The target is acryloyl-CoA reductase electron transfer subunit gamma.

Target sequence: MRIYVCVKQVPDTSGKVAVNPDGTLNRASMAAIINPDDMSAIEQALKLKDETGCQVTALTMGPPPAEGMLREIIAMGADDGVLISAREFGGSDTFATSQIISAAIHKLGLSNEDMIFCGRQAIDGDTAQVGPQIAEKLSIPQVTYGAGIKKSGDLVLVKRMLEDGYMMIEVETPCLITCIQDKAVKPRYMTLNGIMECYSKPLLVLDYEALKDEPLIELDTIGLKGSPTNIFKSFTPPQKGVGVMLQGTDKEKVEDLVDKLMQKHVI

Starting minibinder: MEYRVTREEAEELFEKIAEEIAKANGDEELKELILELMMDKYDEVQDEGEAGLDELVREFAKEPRYSRFLLKAVREFLERNQ

Backbone model:
Amino acid sequence: MRIYVCVKQVPDTSGKVAVNPDGTLNRASMAAIINPDDMSAIEQALKLKDETGCQVTALTMGPPPAEGMLREIIAMGADDGVLISAREFGGSDTFATSQIISAAIHKLGLSNEDMIFCGRQAIDGDTAQVGPQIAEKLSIPQVTYGAGIKKSGDLVLVKRMLEDGYMMIEVETPCLITCIQDKAVKPRYMTLNGIMECYSKPLLVLDYEALKDEPLIELDTIGLKGSPTNIFKSFTPPQKGVGVMLQGTDKEKVEDLVDKLMQKHVI
Amino acid sequence: MEYRVTREEAEELFEKIAEEIAKANGDEELKELILELMMDKYDEVQDEGEAGLDELVREFAKEPRYSRFLLKAVREFLERNQ
């Protein structure tokens, strides 16, 4: 069993790094960070690895420096990485990005027990629709707002978060889960051992030549020149927002506040 | 792996990280501020003039803004001190 975790590197939205009056690091313009919702997807995949011994593959589309992000995820416990990188892919919109990632996963293989995890939304304001479009292009079922994932054979139980609680959803593999942050699940971080070992783990680079013969790749529909202007989706979180979702335990409320502060780059 | 680092070794490591962060932000004054923050954490966790590198990694990896630079700098530090 393999879990593909689709991750995105996003720019830090602050213009500078400074020290807050309380001694913590102020939000700063650092070149790029792992998208916070993708951290939840990574943690869900790594928890399943701990429970099942599955392989976790981190996957991103970006320029060559994005390898560093994949090495960070490998240092957290992922088994390997895939970097989709070519000049032909530069400037791709959400539709073209999902097409290229789907082509890459199709080339790498998606067996009957495999899963794809994505974050729900990027903090840089990009649309949250790459995951759902991948599921559509690969013709697999999907679950959105996934916060807890268990697998038993070909069946997957997903805790799908709602404004006022959650529901449990059963889905068959192969499937795609759009993950969100759950206060009961804290993401893990790099360890020293992980840092020492991460460059001994496999990392595959897929360029245009590697993907050009995939059925989903059409040169006129990828990159900036080929990116269609589709209003693929307008999404608005339910009106009650995350605050209503904090009606759980006191611990869950505190953890949610910390995550919101990190998402807004305060700490 | 149980690496322990002196204050001087930690300062060398953190200066590299702080320099890379300052370059990424185009602000040389950030180097000293970040170095000071990192050395304050070292002084907080050290015991008898040494700190566990694993513990320092765990503390700084919690902050996404350090984690990218932490990986490269720690690996380079370990390679130089093999």
């Amino acid at each position: 069993m393999r879990i593909y975790v689709c991750v995105k590197q996003v720019p830090d939205t602050s213009g500078k790094v400074a020290v807050n009056p309380d001694g913590t690091l102020n939000r700063a313009s650092m070149a790029a960070i792992i998208n916070p919702d993708d951290m939840s997807a990574i943690e869900q995949a790594l928890k399943l690895k701990d429970e099942t011994g599955c392989q976790v593959t981190a996957l991103t589309m970006g320029p060559p420096p994005a390898e560093g992000m994949l090495r960070e995820i490998i240092a957290m416990g992922a088994d390997d990485g895939v970097l989709i990188s070519a000049r032909e892919f530069g400037g791709s919109d959400t539709f073209a990005t999902s097409q290229i990632i789907s082509a890459a996963i199709h080339k790498l293989g998606l067996s009957n027990e495999d899963m794809i995890f994505c974050g729900r939304q990027a903090i840089d304001g990009d649309t949250a629709q790459v995951g759902p479009q991948i599921a559509e292009k690969l013709s697999i079922p999907q679950v959105t707002y996934g916060a807890g994932i268990k697998k038993s054979g070909d069946l997957v139980l997903v805790k799908r978060m709602l404004e006022d609680g959650y529901m449990m959803i059963e889905v068959e593999t192969p499937c795609l889960i759009t993950c969100i942050q759950d206060k009961a699940v804290k993401p893990r971080y790099m360890t020293l051992n992980g840092i020492m070992e991460c460059y001994s783990k496999p990392l595959l680079v897929l360029d245009y030549e590697a993907l050009k013969d995939e059925p989903l790749i059409e040169l006129d529909t990828i990159g900036l020149k080929g990116s269609p202007t589709n209003i693929f989706k307008s999404f608005t979180p339910p009106q009650k927002g995350v605050g209503v979702m904090l009606q759980g335990t006191d611990k869950e409320k505190v953890e949610d506040l910390v995550d919101k502060l990190m998402q807004k780059h305060v700490i | 792996m149980e690496y322990r680092v002196t204050r001087e070794e930690a300062e060398e490591l953190f200066e590299k990280i702080a320099e890379e962060i300052a370059k990424a932000n185009g602000d040389e004054e950030l180097k000293e501020l970040i170095l000071e923050l990192m050395m304050d954490k070292y002084d907080e966790v050290q015991d008898e003039g040494e700190a566990g590198l694993d513990e320092l990694v765990r503390e700084f990896a919690k902050e996404p803004r350090y984690s990218r630079f932490l990986l490269k700098a720690v690996r380079e530090f370990l390679e130089r001190n093999q």

All structures and binding changes described here are computed predictions, not experimental observations.

## Round 1

The starting binder, the first reference, receives L to F at position 37 and Y to D at position 66. L37 touches target V19 and G23; Y66 touches target L25. The result is a large predicted loss. No reliable pose emerges; trading an aromatic ring for a charge beside leucine may contribute.

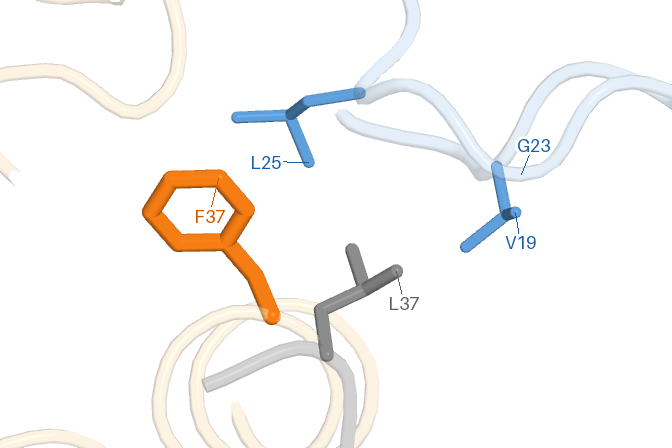
L to F at position 37, overlaid on the reference pose near target V19, G23 and L25, with the old side chain gray, the new orange and the target blue. These views use one predicted model apiece and draw its polar contacts as dashes; the text follows the consensus of the predictions, so the two can differ.

## Round 2

The mutations are D to N at position 54 and L to F at position 70. D54 rests against target L192, while L70 grazes target M190. This variant is far inferior by the score. Its placement is uncertain, so contacts cannot explain why.

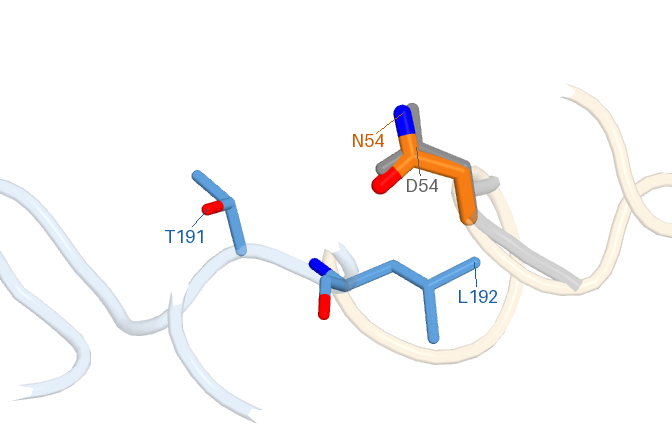
D to N at position 54, overlaid on the reference pose beside target T191 and L192.

## Round 3

L to D at position 37, beside target V19 and G23, accompanies L to F at position 70, near target M190. A predicted loss follows. D37 meets target L25 and forms a salt bridge with target R27, but F70 holds no steady contact and binder V57 leaves target T191 and L192. Lost packing may outweigh the new charge pair.

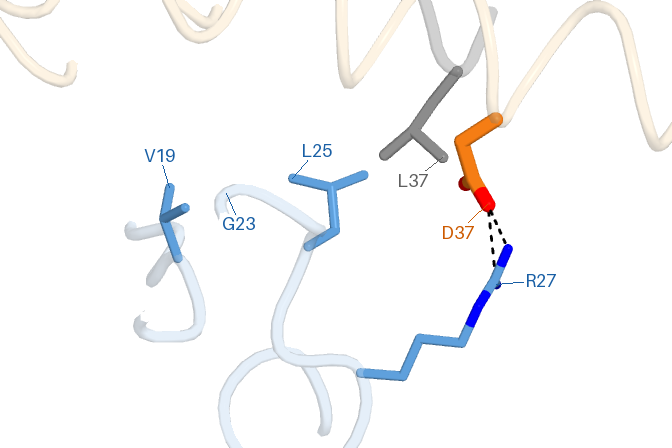
L to D at position 37, with target V19, G23, L25 and R27.

## Round 4

D to N at position 54 returns with L to H at position 70, replacing residues that touch target L192 and, faintly, M190. The predicted loss is large. No dependable pose remains, and neither mutation can be singled out.

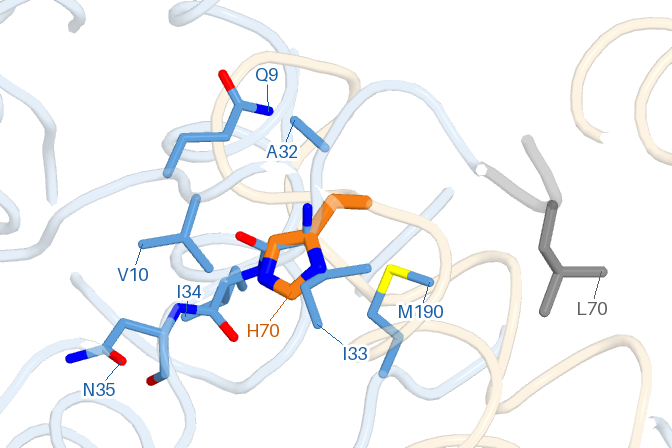
L to H at position 70, overlaid on the reference pose near target Q9, I33 and M190.

## Round 5

This round pairs A to S at position 61 with R to H at position 75. A61 skims target Y189 and M190. R75 lies against target I195 and Y199 and hydrogen-bonds to the backbone of I195 and M196.

The pair is superior by the score and becomes the reference. S61 settles against target Y189, and H75 contacts target I195, M196 and Y199. A compact ring may suit this largely nonpolar patch, although the serine could equally be responsible.

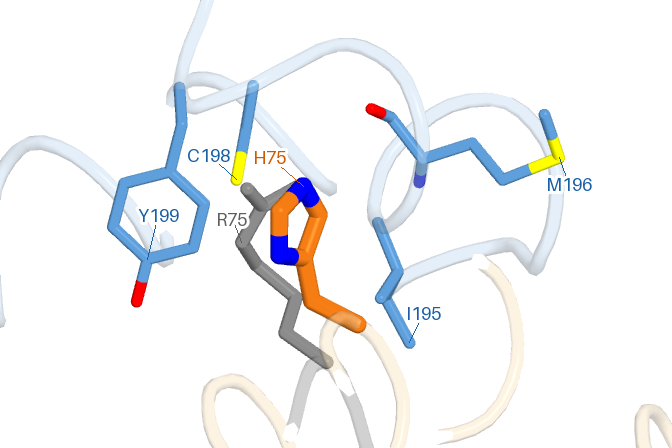
R to H at position 75, with target I195, M196 and Y199.

## Round 6

L to M at position 53 alters a contact with target L192, and L to Q at position 70 alters a marginal one with target M190. Together they bring a large predicted loss. The binder cannot be placed confidently; perhaps polar glutamine disrupts packing that leucine supports.

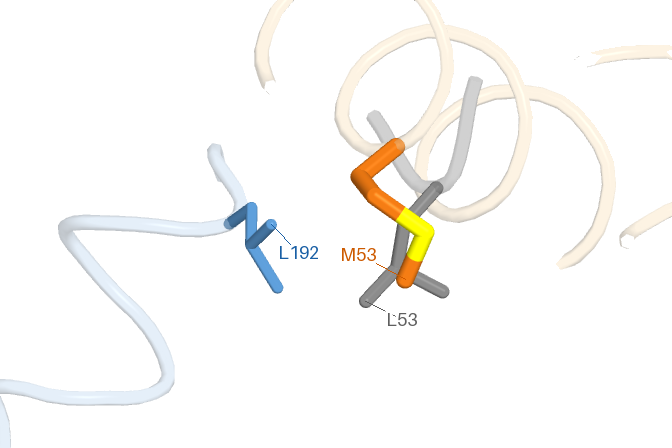
L to M at position 53, beside target L192.

## Round 7

The mutations are L to G at position 71 and H to R at position 75. Binder L71, on helix 4, nestles among target R71, E72, M190, I195, C198 and Y199; H75 touches target I195, M196 and Y199.

By the score, the variant is far inferior. G71 only brushes target I195, and R75 keeps just target Y199. Glycine probably leaves the pocket empty and loosens the helix, though its effect is not isolated.

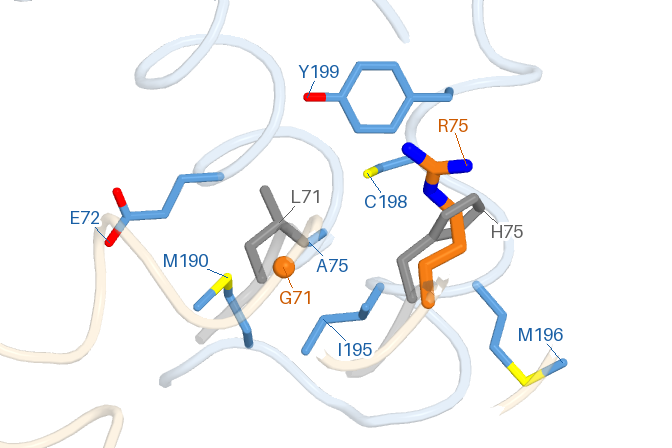
L to G at position 71 and H to R at position 75, with target M190, I195 and Y199.

## Round 8

D to E at position 54, against target L192, comes with S to A at position 61, against target Y189. The outcome is a predicted loss. Yet E54 adds contact with target T191 and a hydrogen bond to the L192 backbone, and A61 still touches target Y189. These contacts do not explain the decline.

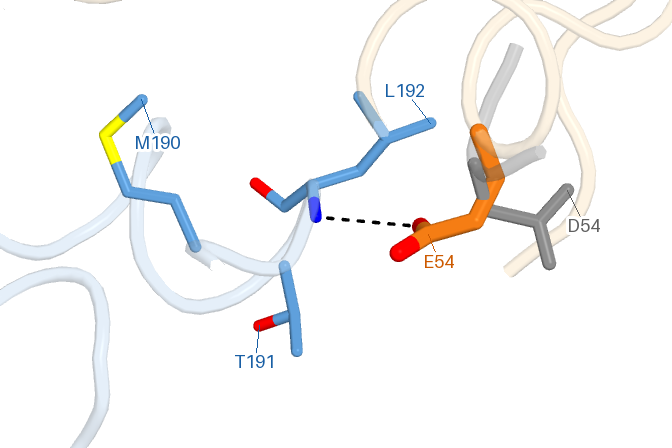
D to E at position 54, with target M190, T191 and L192.

## Round 9

L to F at position 33 changes a residue without steady target contact, while L to P at position 71 changes the pocket leucine. The predicted loss is large. The pose shifts: F33 meets target N20 and N26, and P71 retains only target R71, M190 and Y199. Proline likely distorts helix 4 and underfills the pocket.

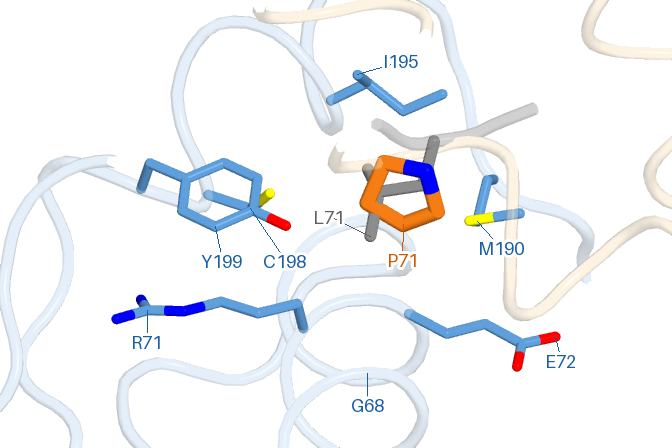
L to P at position 71, with target R71, M190, I195 and Y199.

## Round 10

L to D at position 37 is combined with D to Q at position 54. In this reference L37 has no steady target contact, and D54 touches target L192.

A predicted gain makes this the new reference. D37 touches target L25. Q54 lies against target T191 and L192 and hydrogen-bonds to the backbone of M190 and L192. Glutamine reaches farther than aspartate or asparagine and, unlike glutamate, can donate hydrogen bonds, which may suit this backbone. Position 37 could also contribute.

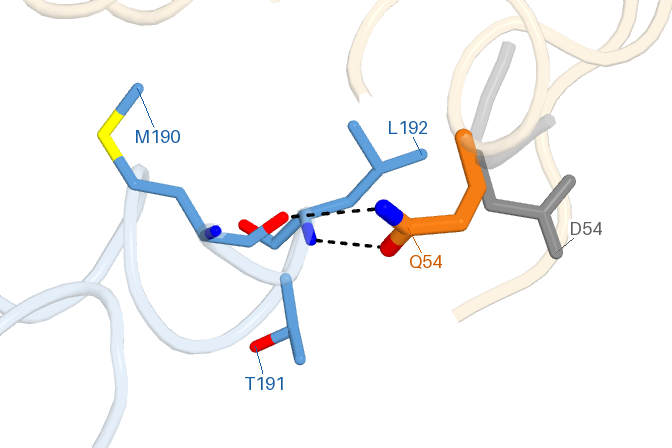
D to Q at position 54, with target M190, T191 and L192.

## Round 11

L to M at position 30 and L to A at position 70 replace leucines now resting on target V17 and M190, respectively. The design is far inferior by the score. Neither replacement holds a contact, and binder L71 loses target Y199. Alanine is probably too short to preserve the local packing.

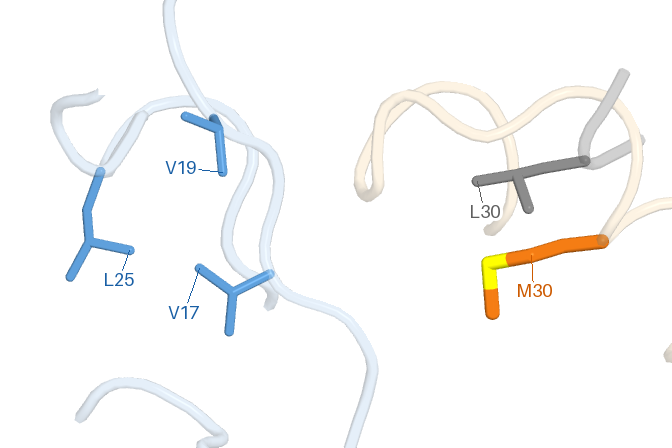
L to M at position 30, with target V17, V19 and L25.

## Round 12

Next come M to E at position 1 and E to W at position 79. M1 contacts target L192, N193 and M196, while E79 just reaches M196. A large predicted loss results. The pose moves, and neither new residue engages steadily. Glutamate plausibly suits this mostly hydrophobic surface less than methionine does.

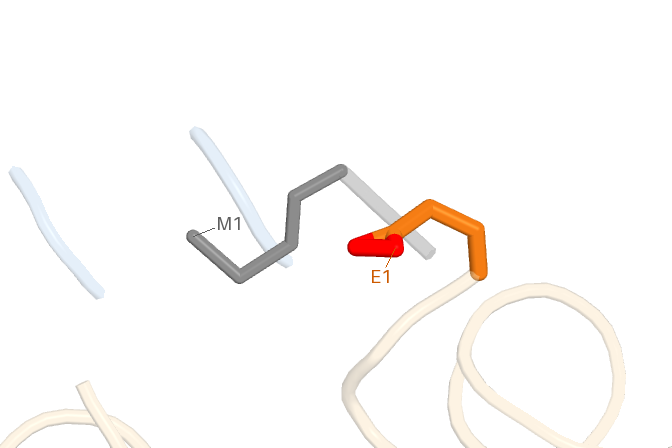
M to E at position 1, with the old binder overlaid on the new pose and no target residue close enough to draw.

## Round 13

M to R at position 39 joins R to S at position 65. M39 has no steady target contact; R65 leans on target M30. The variant is superior by the score and is carried forward as the reference.

R39 makes no lasting contact, S65 lightly touches target D12, V17, A31 and I33, and binder N25 gains contact with target S29. The smaller serine may relieve crowding, but the contacts offer no firm explanation.

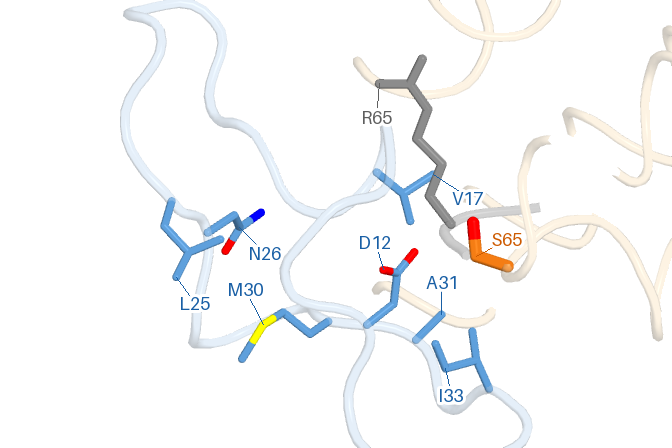
R to S at position 65, with target D12, V17, M30, A31 and I33.

## Round 14

The mutations are P to R at position 64, which touches target I33, and H to Q at position 75, which covers target I195, M196 and Y199. They produce a predicted loss. R64 keeps I33 and adds target Y189, while Q75 has only a hydrogen bond to the M196 backbone. That bond may not compensate for the ring's packing.

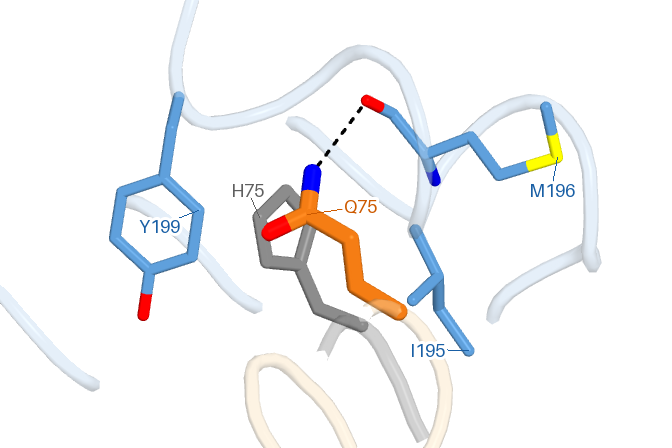
H to Q at position 75, with target I195, M196 and Y199.

## Round 15

P to R at position 64, beside target I33, now accompanies L to F at position 71, in the pocket around target M190 and I195. The pair is far inferior by the score. R64 retains I33, and F71 keeps the leucine's partners while adding target G68, but binder R68 loses its backbone hydrogen bond to target E72. The ring may be too bulky, or proline may be needed to start helix 4.

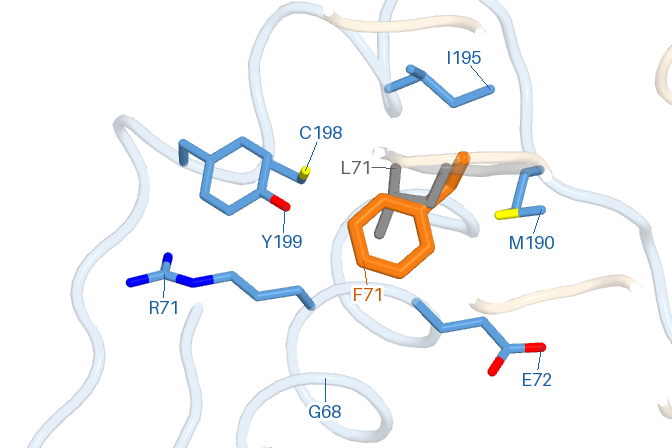
L to F at position 71, with target G68, E72, M190 and I195.

## The resulting design

The best design comes from round 13 and is far superior to the start by the score. It carries D37, R39, Q54, S61, S65 and H75.

Final sequence: MEYRVTREEAEELFEKIAEEIAKANGDEELKELILEDMRDKYDEVQDEGEAGLQELVREFSKEPSYSRFLLKAVHEFLERNQ

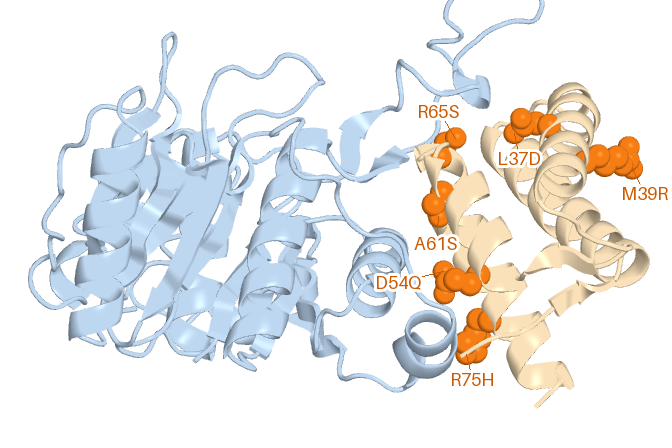
The final complex, with the target pale blue, the binder pale orange and the mutated side chains as orange spheres.

## What the target wants

The predictions favor a binder whose helices 3 and 4 cover the target's largely hydrophobic Y189 to Y199 stretch. Binder L71 fills the central pocket, supported by nonpolar M1, L53, V57, L70, V74 and L78. Around them, the favored side chains are a compact ring at 75, a long neutral amide at 54, serines at 61 and 65, and proline at 64.

The predictions disfavor glycine, proline or phenylalanine at 71, every tested replacement of L70, asparagine or glutamate at 54, arginine at 64 and glutamate at 1. Because the mutations come in pairs, each preference is an inference, and extra contacts alone do not ensure a predicted gain.